The target is a YgiT-type zinc finger.

Target sequence: MGRGFVEEEIMRCLICKRGSTEPGTTTVTLERDGLIMVIKGVPAQVCENCAEAYVDEKVASELLTSAEAAAKSGAKVEIREYVTA

Starting nanobody, numbered sequentially: QVQLVESGGGLVQAGGSLRLSCAASGFTPLNSDTAWFRRAPGKEREFVAAIRMLSGNTYYTDSVKGRFTISRDHAKNTVSLQMNSLRPEDTAVYYCARSLDFGDYDLEDEYAYWGQGTRVTVSA

Modelled complex:
């Protein structure tokens, strides 16, 4: 773990290695067993240079869990806004 | 900056089962694979299984198909490897790895982050 309050910090982009990330949002598309789910407004760190989006592992886990549940209930297409809290 | 920590290794008799877990923290690219690799004594590290995080698609090396299952744990932000019907040749240090992009899921060089490894020993 880091020390102090280092969450939400700007980081060097791991893909392009030229830019830094900034707080923003991204749209995530997930596919599961015939389901296509699009989740808009997902909090992310977004690279200023190449636009690569980095999502906190907790947020990613929530999205994946939601997609798995929707696929099990038989949904085929869902479009959602990310719900904070 | 993704951090990965494996757990669940140990000693087990042939035919037995173990469940390995890989806990992840930090920020990850949207497109990533999580994989298990293993290194037996005197051998190079080899691919075991992978899960493509956004799609949930899974991939296995031939020698473990039908015996090992890679999955994401809904509640724990972990990727697990359930290993059943273990054989002595499964003895190795097992490593969890995370890629930065969708590359070839079975190529070691596609993985940027690695855990410390957890030892699995299967006795005859």
């Amino acid at each position: 773990m880091g020390r102090g309050f280092v969450e939400e910090e700007i980081m060097r982009c791991l893909i392009c290695k030229r830019g830094s990330t900034e707080p923003g949002t991204t749209t995530v598309t997930l596919e599961r067993d015939g389901l296509i789910m699009v989740i808009k407004g997902v909090p992310a760190q977004v690279c200023e240079n190449c636009a690569e989006a980095y999502v906190d592992e907790k947020v990613a886990s929530e999205l994946l869990t939601s997609a798995e549940a929707a696929a099990k209930s038989g949904a085929k297409v869902e479009i959602r806004e990310y719900v904070t809290a | 900056q993704v951090q990965l920590v494996e757990s669940g290794g140990g000693l087990v008799q042939a035919g037995g089962s173990l469940r390995l877990s890989c806990a992840a923290s930090g920020f990850t690219p949207l497109n990533s694979d999580t994989a298990w690799f293993r290194r037996a004594p005197g051998k190079e590290r080899e691919f075991v299984a992978a899960i493509r995080m956004l799609s949930g698609n899974t991939y296995y090396t031939d020698s473990v198909k039908g015996r090992f299952t890679i999955s994401r744990d809904h509640a724990k932000n972990t990727v697990s490897l359930q290993m059943n019907s273990l054989r002595p040749e499964d003895t190795a240090v097992y490593y969890c790895a995370r890629s930065l992009d969708f590359g070839d899921y079975d190529l070691e060089d596609e993985y940027a982050y690695w855990g410390q490894g957890t030892r699995v020993t299967v006795s005859a």

All structures and binding effects here are computed predictions, not measurements.

## Positions 98 and 113

Would p.Arg98Ser with p.Tyr113Val strengthen the binder's grip? No, the predicted grip weakens. In the starting design, Arg98 forms a salt bridge with target Glu57, and Tyr113 rests against target Leu14. Shorter side chains may lose both contacts, but the mutant cannot be placed reliably. The start remains the reference, our best design so far.

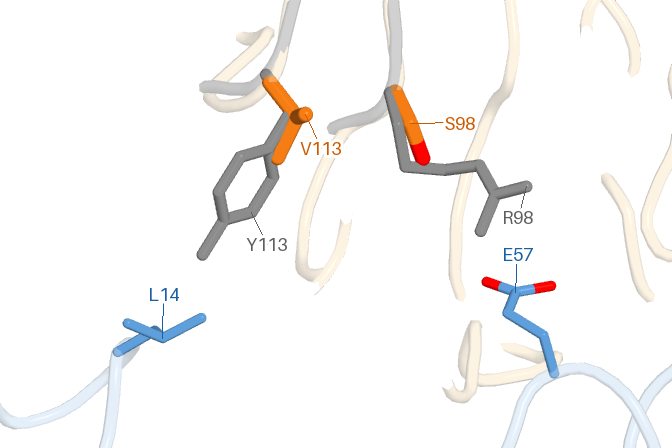
Binder replacements p.Arg98Ser and p.Tyr113Val are overlaid on the earlier pose, with old side chains gray, new ones orange, and target Leu14 and Glu57 blue. Only one of the repeated predictions is pictured each time, with dashes for its possible hydrogen bonds; the text counts only contacts that most of the models share.

## Positions 30 and 54

Does p.Leu30Met with p.Leu54Ile weaken or strengthen the association? It strengthens it in the model, and this mutant becomes the reference. Flexible Met30 keeps target Val28 and Val55 and also reaches Ala60. Ile54 retains target Leu30 and Arg32, adding packing against Thr29 and a backbone hydrogen bond with Glu31. A closer fit at either position could explain the gain.

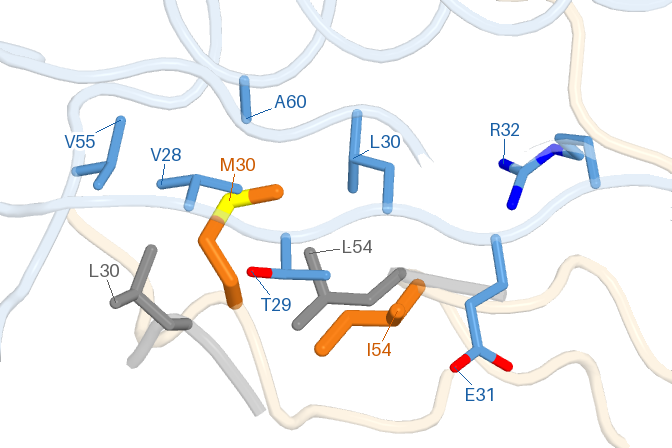
Replacements p.Leu30Met and p.Leu54Ile appear with target Val28 through Arg32, Val55 and Ala60.

## Position 100

Suppose we introduce p.Leu100Trp: is binding predicted to drop? No, it stays level. The large ring keeps leucine's contact with target Leu14 and extends to Met11 and Tyr54, yet touching more surface brings no evident benefit. The reference stands.

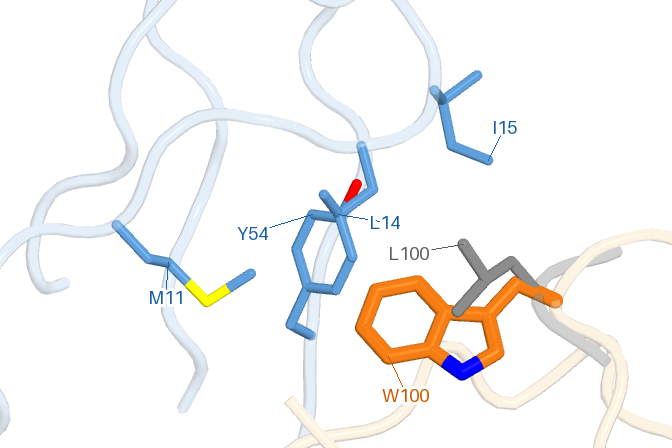
Replacement p.Leu100Trp is shown with target Met11, Leu14, Ile15 and Tyr54.

## Positions 54 and 100

Would p.Ile54Leu with p.Leu100Gly tighten the grip? No, predicted binding is far weaker, and the mutant has no dependable pose. The starting design already accommodates Leu54, so suspicion falls on glycine, which has no side chain to cover target Leu14. The pairing leaves that unproven.

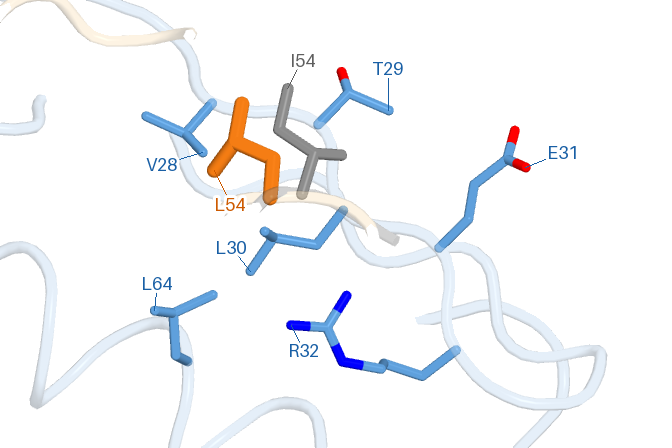
Replacement p.Ile54Leu appears with target Val28 through Arg32 and Leu64.

## Positions 98 and 100

Does p.Arg98Lys with p.Leu100Met weaken or strengthen the association? Neither, by the prediction, so the reference is unchanged. Lys98 still pairs with target Glu57, and Met100 still meets target Leu14. Preserving the positive charge and the hydrophobic contact seems sufficient.

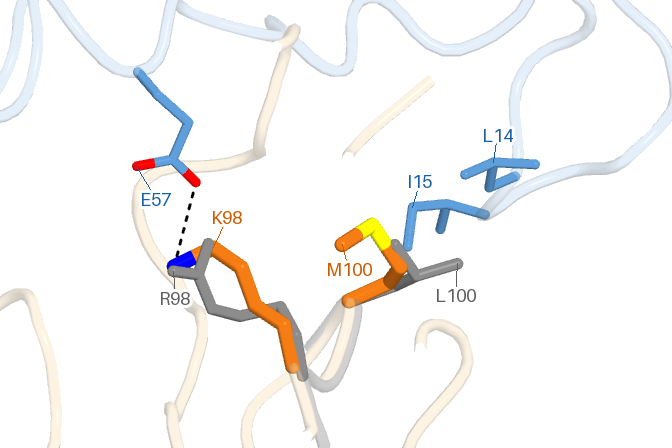
Replacements p.Arg98Lys and p.Leu100Met are drawn with target Leu14, Ile15 and Glu57.

## Position 53

With p.Met53Arg, is binding predicted to drop? No, it rises sharply, giving a new reference. Arginine preserves methionine's backbone hydrogen bond to target Arg32 and its packing against Leu64, and adds a salt bridge to target Glu57. Binder Thr28 also gains a hydrogen bond to that glutamate. Arginine probably suits this spot because its long stem lies along a hydrophobic surface while its charged tip reaches an acid.

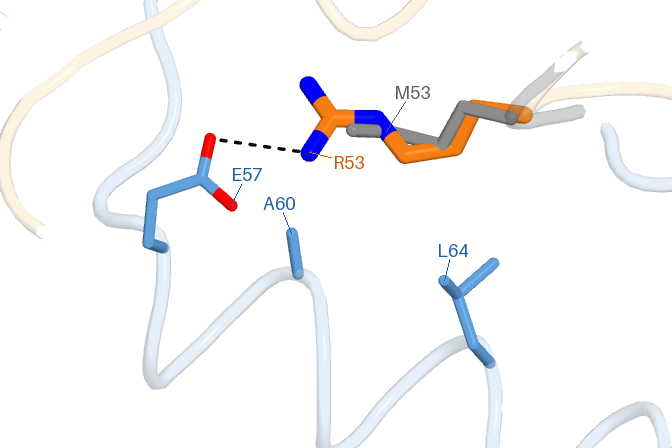
Replacement p.Met53Arg appears with target Glu57, Ala60 and Leu64.

## Positions 55 and 109

Would p.Ser55Asp with p.Asp109Gly strengthen the grip? Yes, computed binding improves, and both replacements join the reference. The contacts don't explain why. Binder residue 55 only grazes target Glu31 and Arg32 in either form, and residue 109 has no lasting contact before or after.

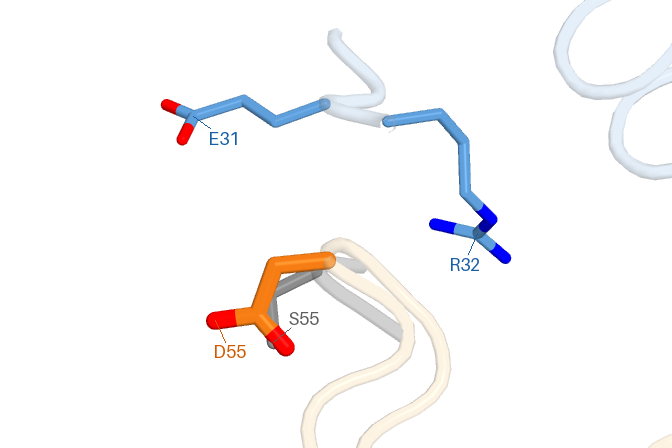
Replacement p.Ser55Asp is shown with target Glu31 and Arg32.

## Positions 29 and 55

Does p.Pro29Ser with p.Asp55Ser weaken or strengthen the association? It weakens the modelled association. Ser29 trades proline's packing against target Glu52 and Tyr54 for a hydrogen bond to Glu52, while Ser55 makes a backbone hydrogen bond to target Arg32. Binder Ile54 also loses target Leu30, and binder Tyr113 loses target Leu14. Lost packing may outweigh the new bonds, though undoing Asp55 could matter too.

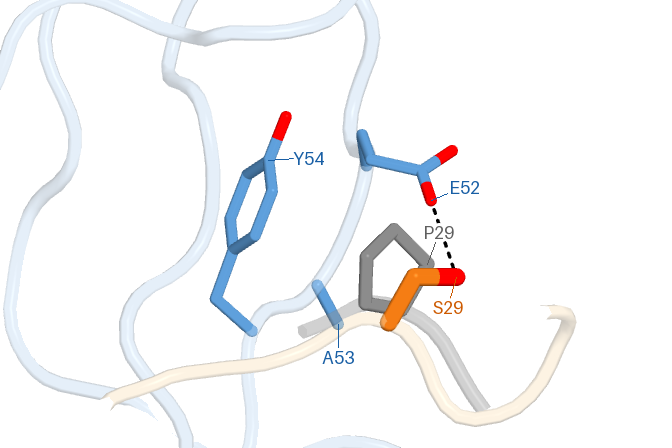
Replacement p.Pro29Ser appears with target Glu52, Ala53 and Tyr54.

## Positions 30 and 53

If we introduce p.Met30Leu and p.Arg53Ser, is binding predicted to drop? Yes, steeply. Binder Leu30 keeps target Val28 and Ala60 but loses Val55. Ser53 retains its backbone bond to target Arg32 but reaches neither Glu57 nor Leu64, and binder Thr28 loses its hydrogen bond to Glu57. Both positions give up contacts, so both may contribute.

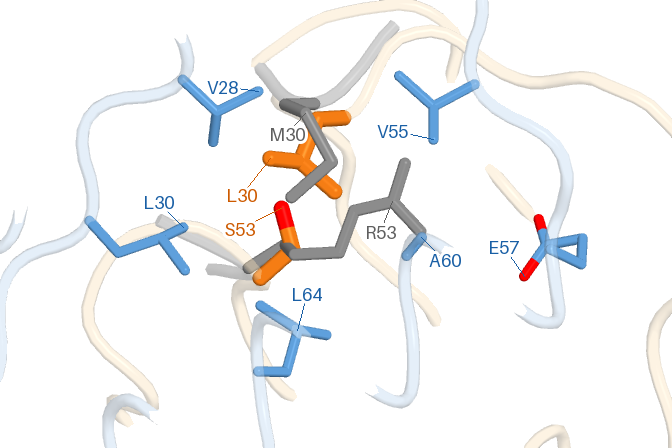
Replacements p.Met30Leu and p.Arg53Ser are drawn with target Val28, Val55, Glu57, Ala60 and Leu64.

## Positions 53 and 100

Would p.Arg53Phe with p.Leu100Trp improve the grip? No, it is predicted to be much weaker. Phe53 lies against target Leu30, Ala60 and Leu64 but cannot form the salt bridge to Glu57, although binder Arg72 picks one up. Trp100 moves from target Leu14 to Ile15 and Lys17. Since tryptophan alone is neutral in an earlier reference, losing Arg53 is the likelier cause.

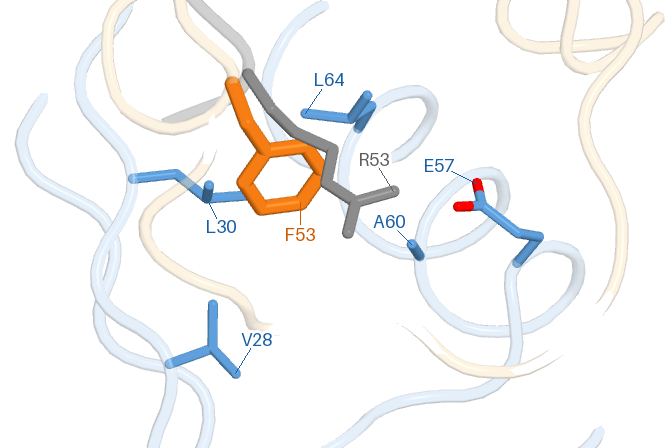
Replacement p.Arg53Phe appears with target Leu30, Glu57, Ala60 and Leu64.

## Positions 100 and 113

Does p.Leu100Ile with p.Tyr113Leu weaken or strengthen the association? It does neither in the model, and the reference stays. Leu113 lets go of target Leu14, but Ile100 holds it and, along with binder Asp101, reaches target Ile15. The tyrosine looks dispensable when other residues cover this patch.

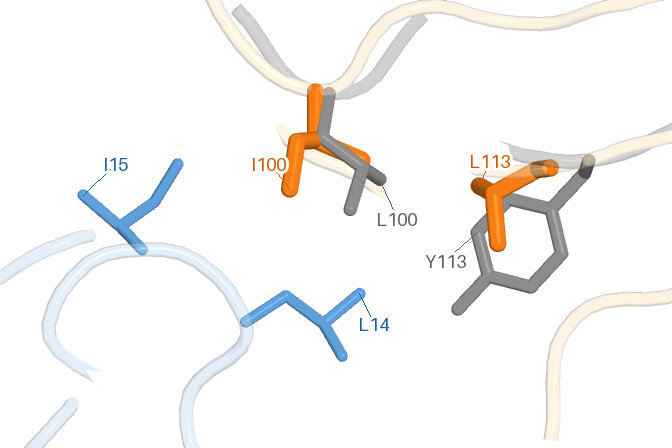
Replacements p.Leu100Ile and p.Tyr113Leu are shown with target Leu14 and Ile15.

## Positions 28 and 98

Given p.Thr28Arg and p.Arg98Tyr, is binding expected to drop? Yes, it is. Arg28 keeps the backbone bond with target Val55 and swaps threonine's hydrogen bond to Glu57 for a salt bridge, while Tyr98 loses its hold on that glutamate. Binder Arg72 also loses its bonds to target Thr65 and Glu68. Relocating the positive charge apparently fails to compensate.

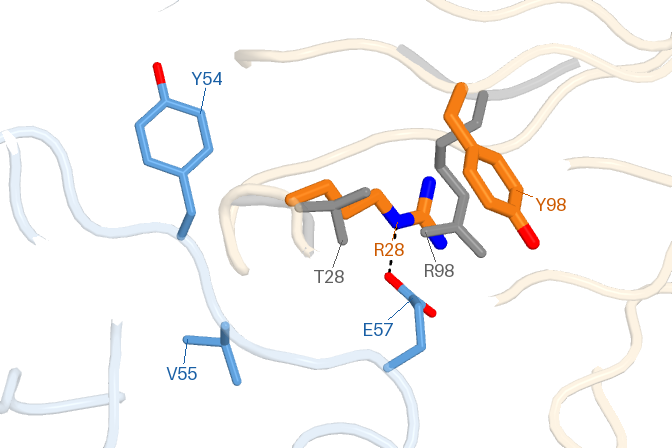
Replacements p.Thr28Arg and p.Arg98Tyr appear with target Tyr54, Val55 and Glu57.

## Position 29

Would p.Pro29Arg strengthen the grip? No, predicted binding stays roughly where it is, and proline is kept. Arg29 still meets target Tyr54, reaches Ile15 and forms a salt bridge with Glu52. These gains may be offset as binder Thr28 loses its hydrogen bond to target Glu57 and binder Tyr113 leaves target Leu14.

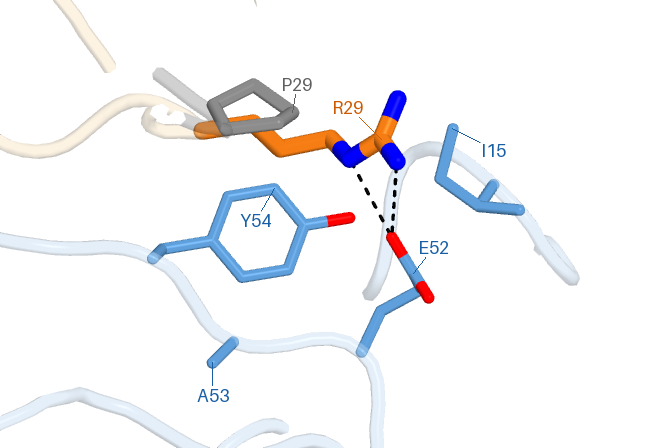
Replacement p.Pro29Arg is drawn with target Ile15, Glu52 and Tyr54.

## Position 104

Does p.Asp104Asn weaken or strengthen the association? The prediction is essentially unchanged, and the reference stands. Neither side chain settles against the target, which probably explains why removing the charge matters so little.

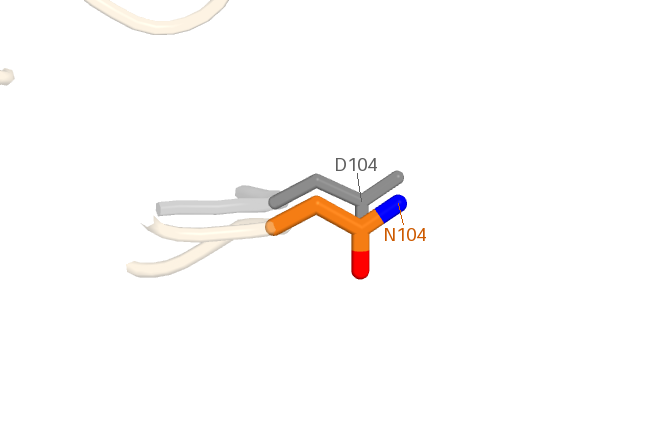
Replacement p.Asp104Asn has no target residue near enough to draw.

## Positions 28 and 54

Suppose we make p.Thr28Lys and p.Ile54Tyr: is binding predicted to drop? Yes, by a wide margin. Lys28 touches target Glu57 but lacks threonine's hydrogen bond to it. Tyr54 keeps its backbone bonds but leaves target Leu30 to pack and hydrogen-bond with Glu31. The binder also shifts, suggesting that one or both larger side chains fit poorly.

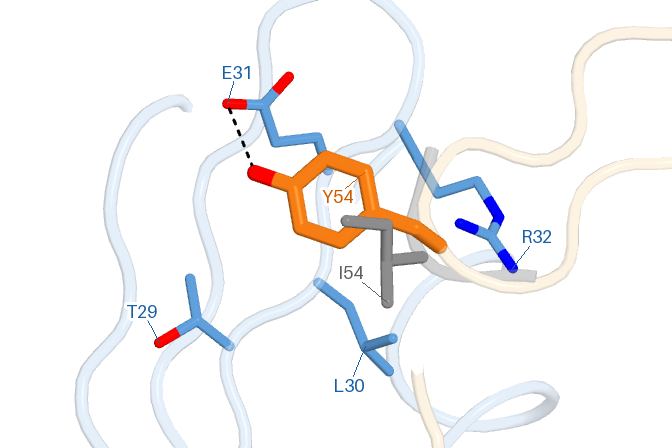
Replacement p.Ile54Tyr appears with target Thr29 through Arg32.

## Positions 26 and 100

Would p.Gly26Trp with p.Leu100Val tighten the grip? No, the modelled grip is far weaker. Trp26 touches target Met11 but loses glycine's backbone bond with Glu57, and binder Arg72 loses its bonds to target Thr65 and Glu68. Val100 covers target Leu14 and Ile15, as the tolerated isoleucine does. That points, without proof, to position 26, where glycine may allow a backbone shape that tryptophan resists.

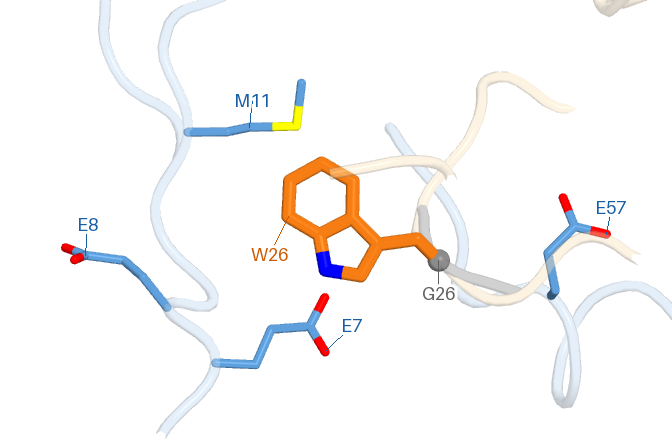
Replacement p.Gly26Trp is shown with target Glu7, Glu8, Met11 and Glu57.

## Position 102

With p.Phe102Gly, is binding predicted to drop? No, it holds level, and the reference is retained. Neither residue makes persistent contact with the target, so the aromatic ring seems to add little.

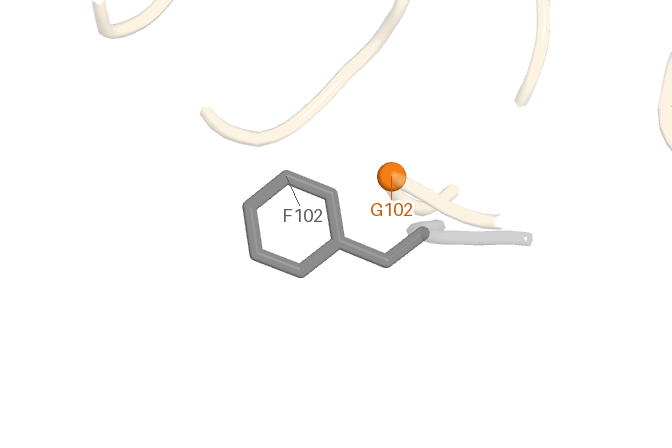
Replacement p.Phe102Gly appears with no target residue close enough to show.

## What the predictions favor

The best design carries p.Leu30Met, p.Met53Arg, p.Leu54Ile, p.Ser55Asp and p.Asp109Gly, and is predicted to bind far better than the start, with a confidently modelled interface.

Final sequence: QVQLVESGGGLVQAGGSLRLSCAASGFTPMNSDTAWFRRAPGKEREFVAAIRRIDGNTYYTDSVKGRFTISRDHAKNTVSLQMNSLRPEDTAVYYCARSLDFGDYDLEGEYAYWGQGTRVTVSA

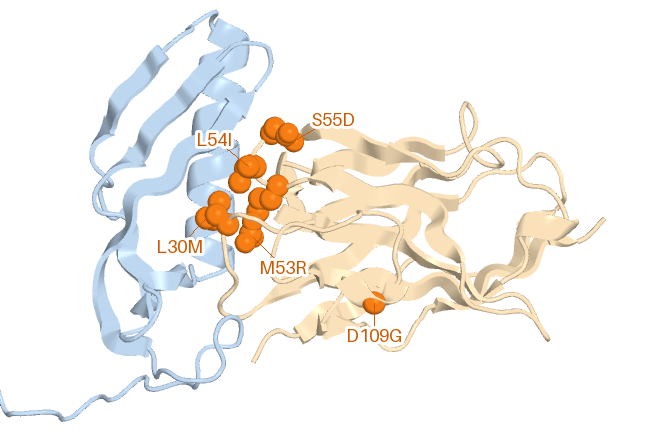
The final complex shows the target in pale blue and the binder in pale orange, with side chains that differ from the start as orange spheres.

The predictions favor surrounding target Glu57 with binder partners: the backbone of Gly26, a hydrogen bond from Thr28, and positive charges at 53 and 98. Arg53 is the clearest single gain, while lysine appears adequate at 98.

Around this center, they favor well-fitted packing. Binder Phe27 and Pro29 meet target Tyr54, and binder Met30 spans target Val28, Val55 and Ala60. Binder Ile54 lies against target Leu30 while bonding to that strand, and framework Arg72 holds the target helix at Leu64, Thr65 and Glu68. Binder position 100 accepts various hydrophobic side chains near target Leu14. The binder's Asp55 and Gly109 are favored as a pair, for unclear reasons.

Paired replacements suggest avoiding bulk at 26, long basic residues at 28, serine at 29, tyrosine at 54, glycine at 100, and loss of positive charge at 53 or 98.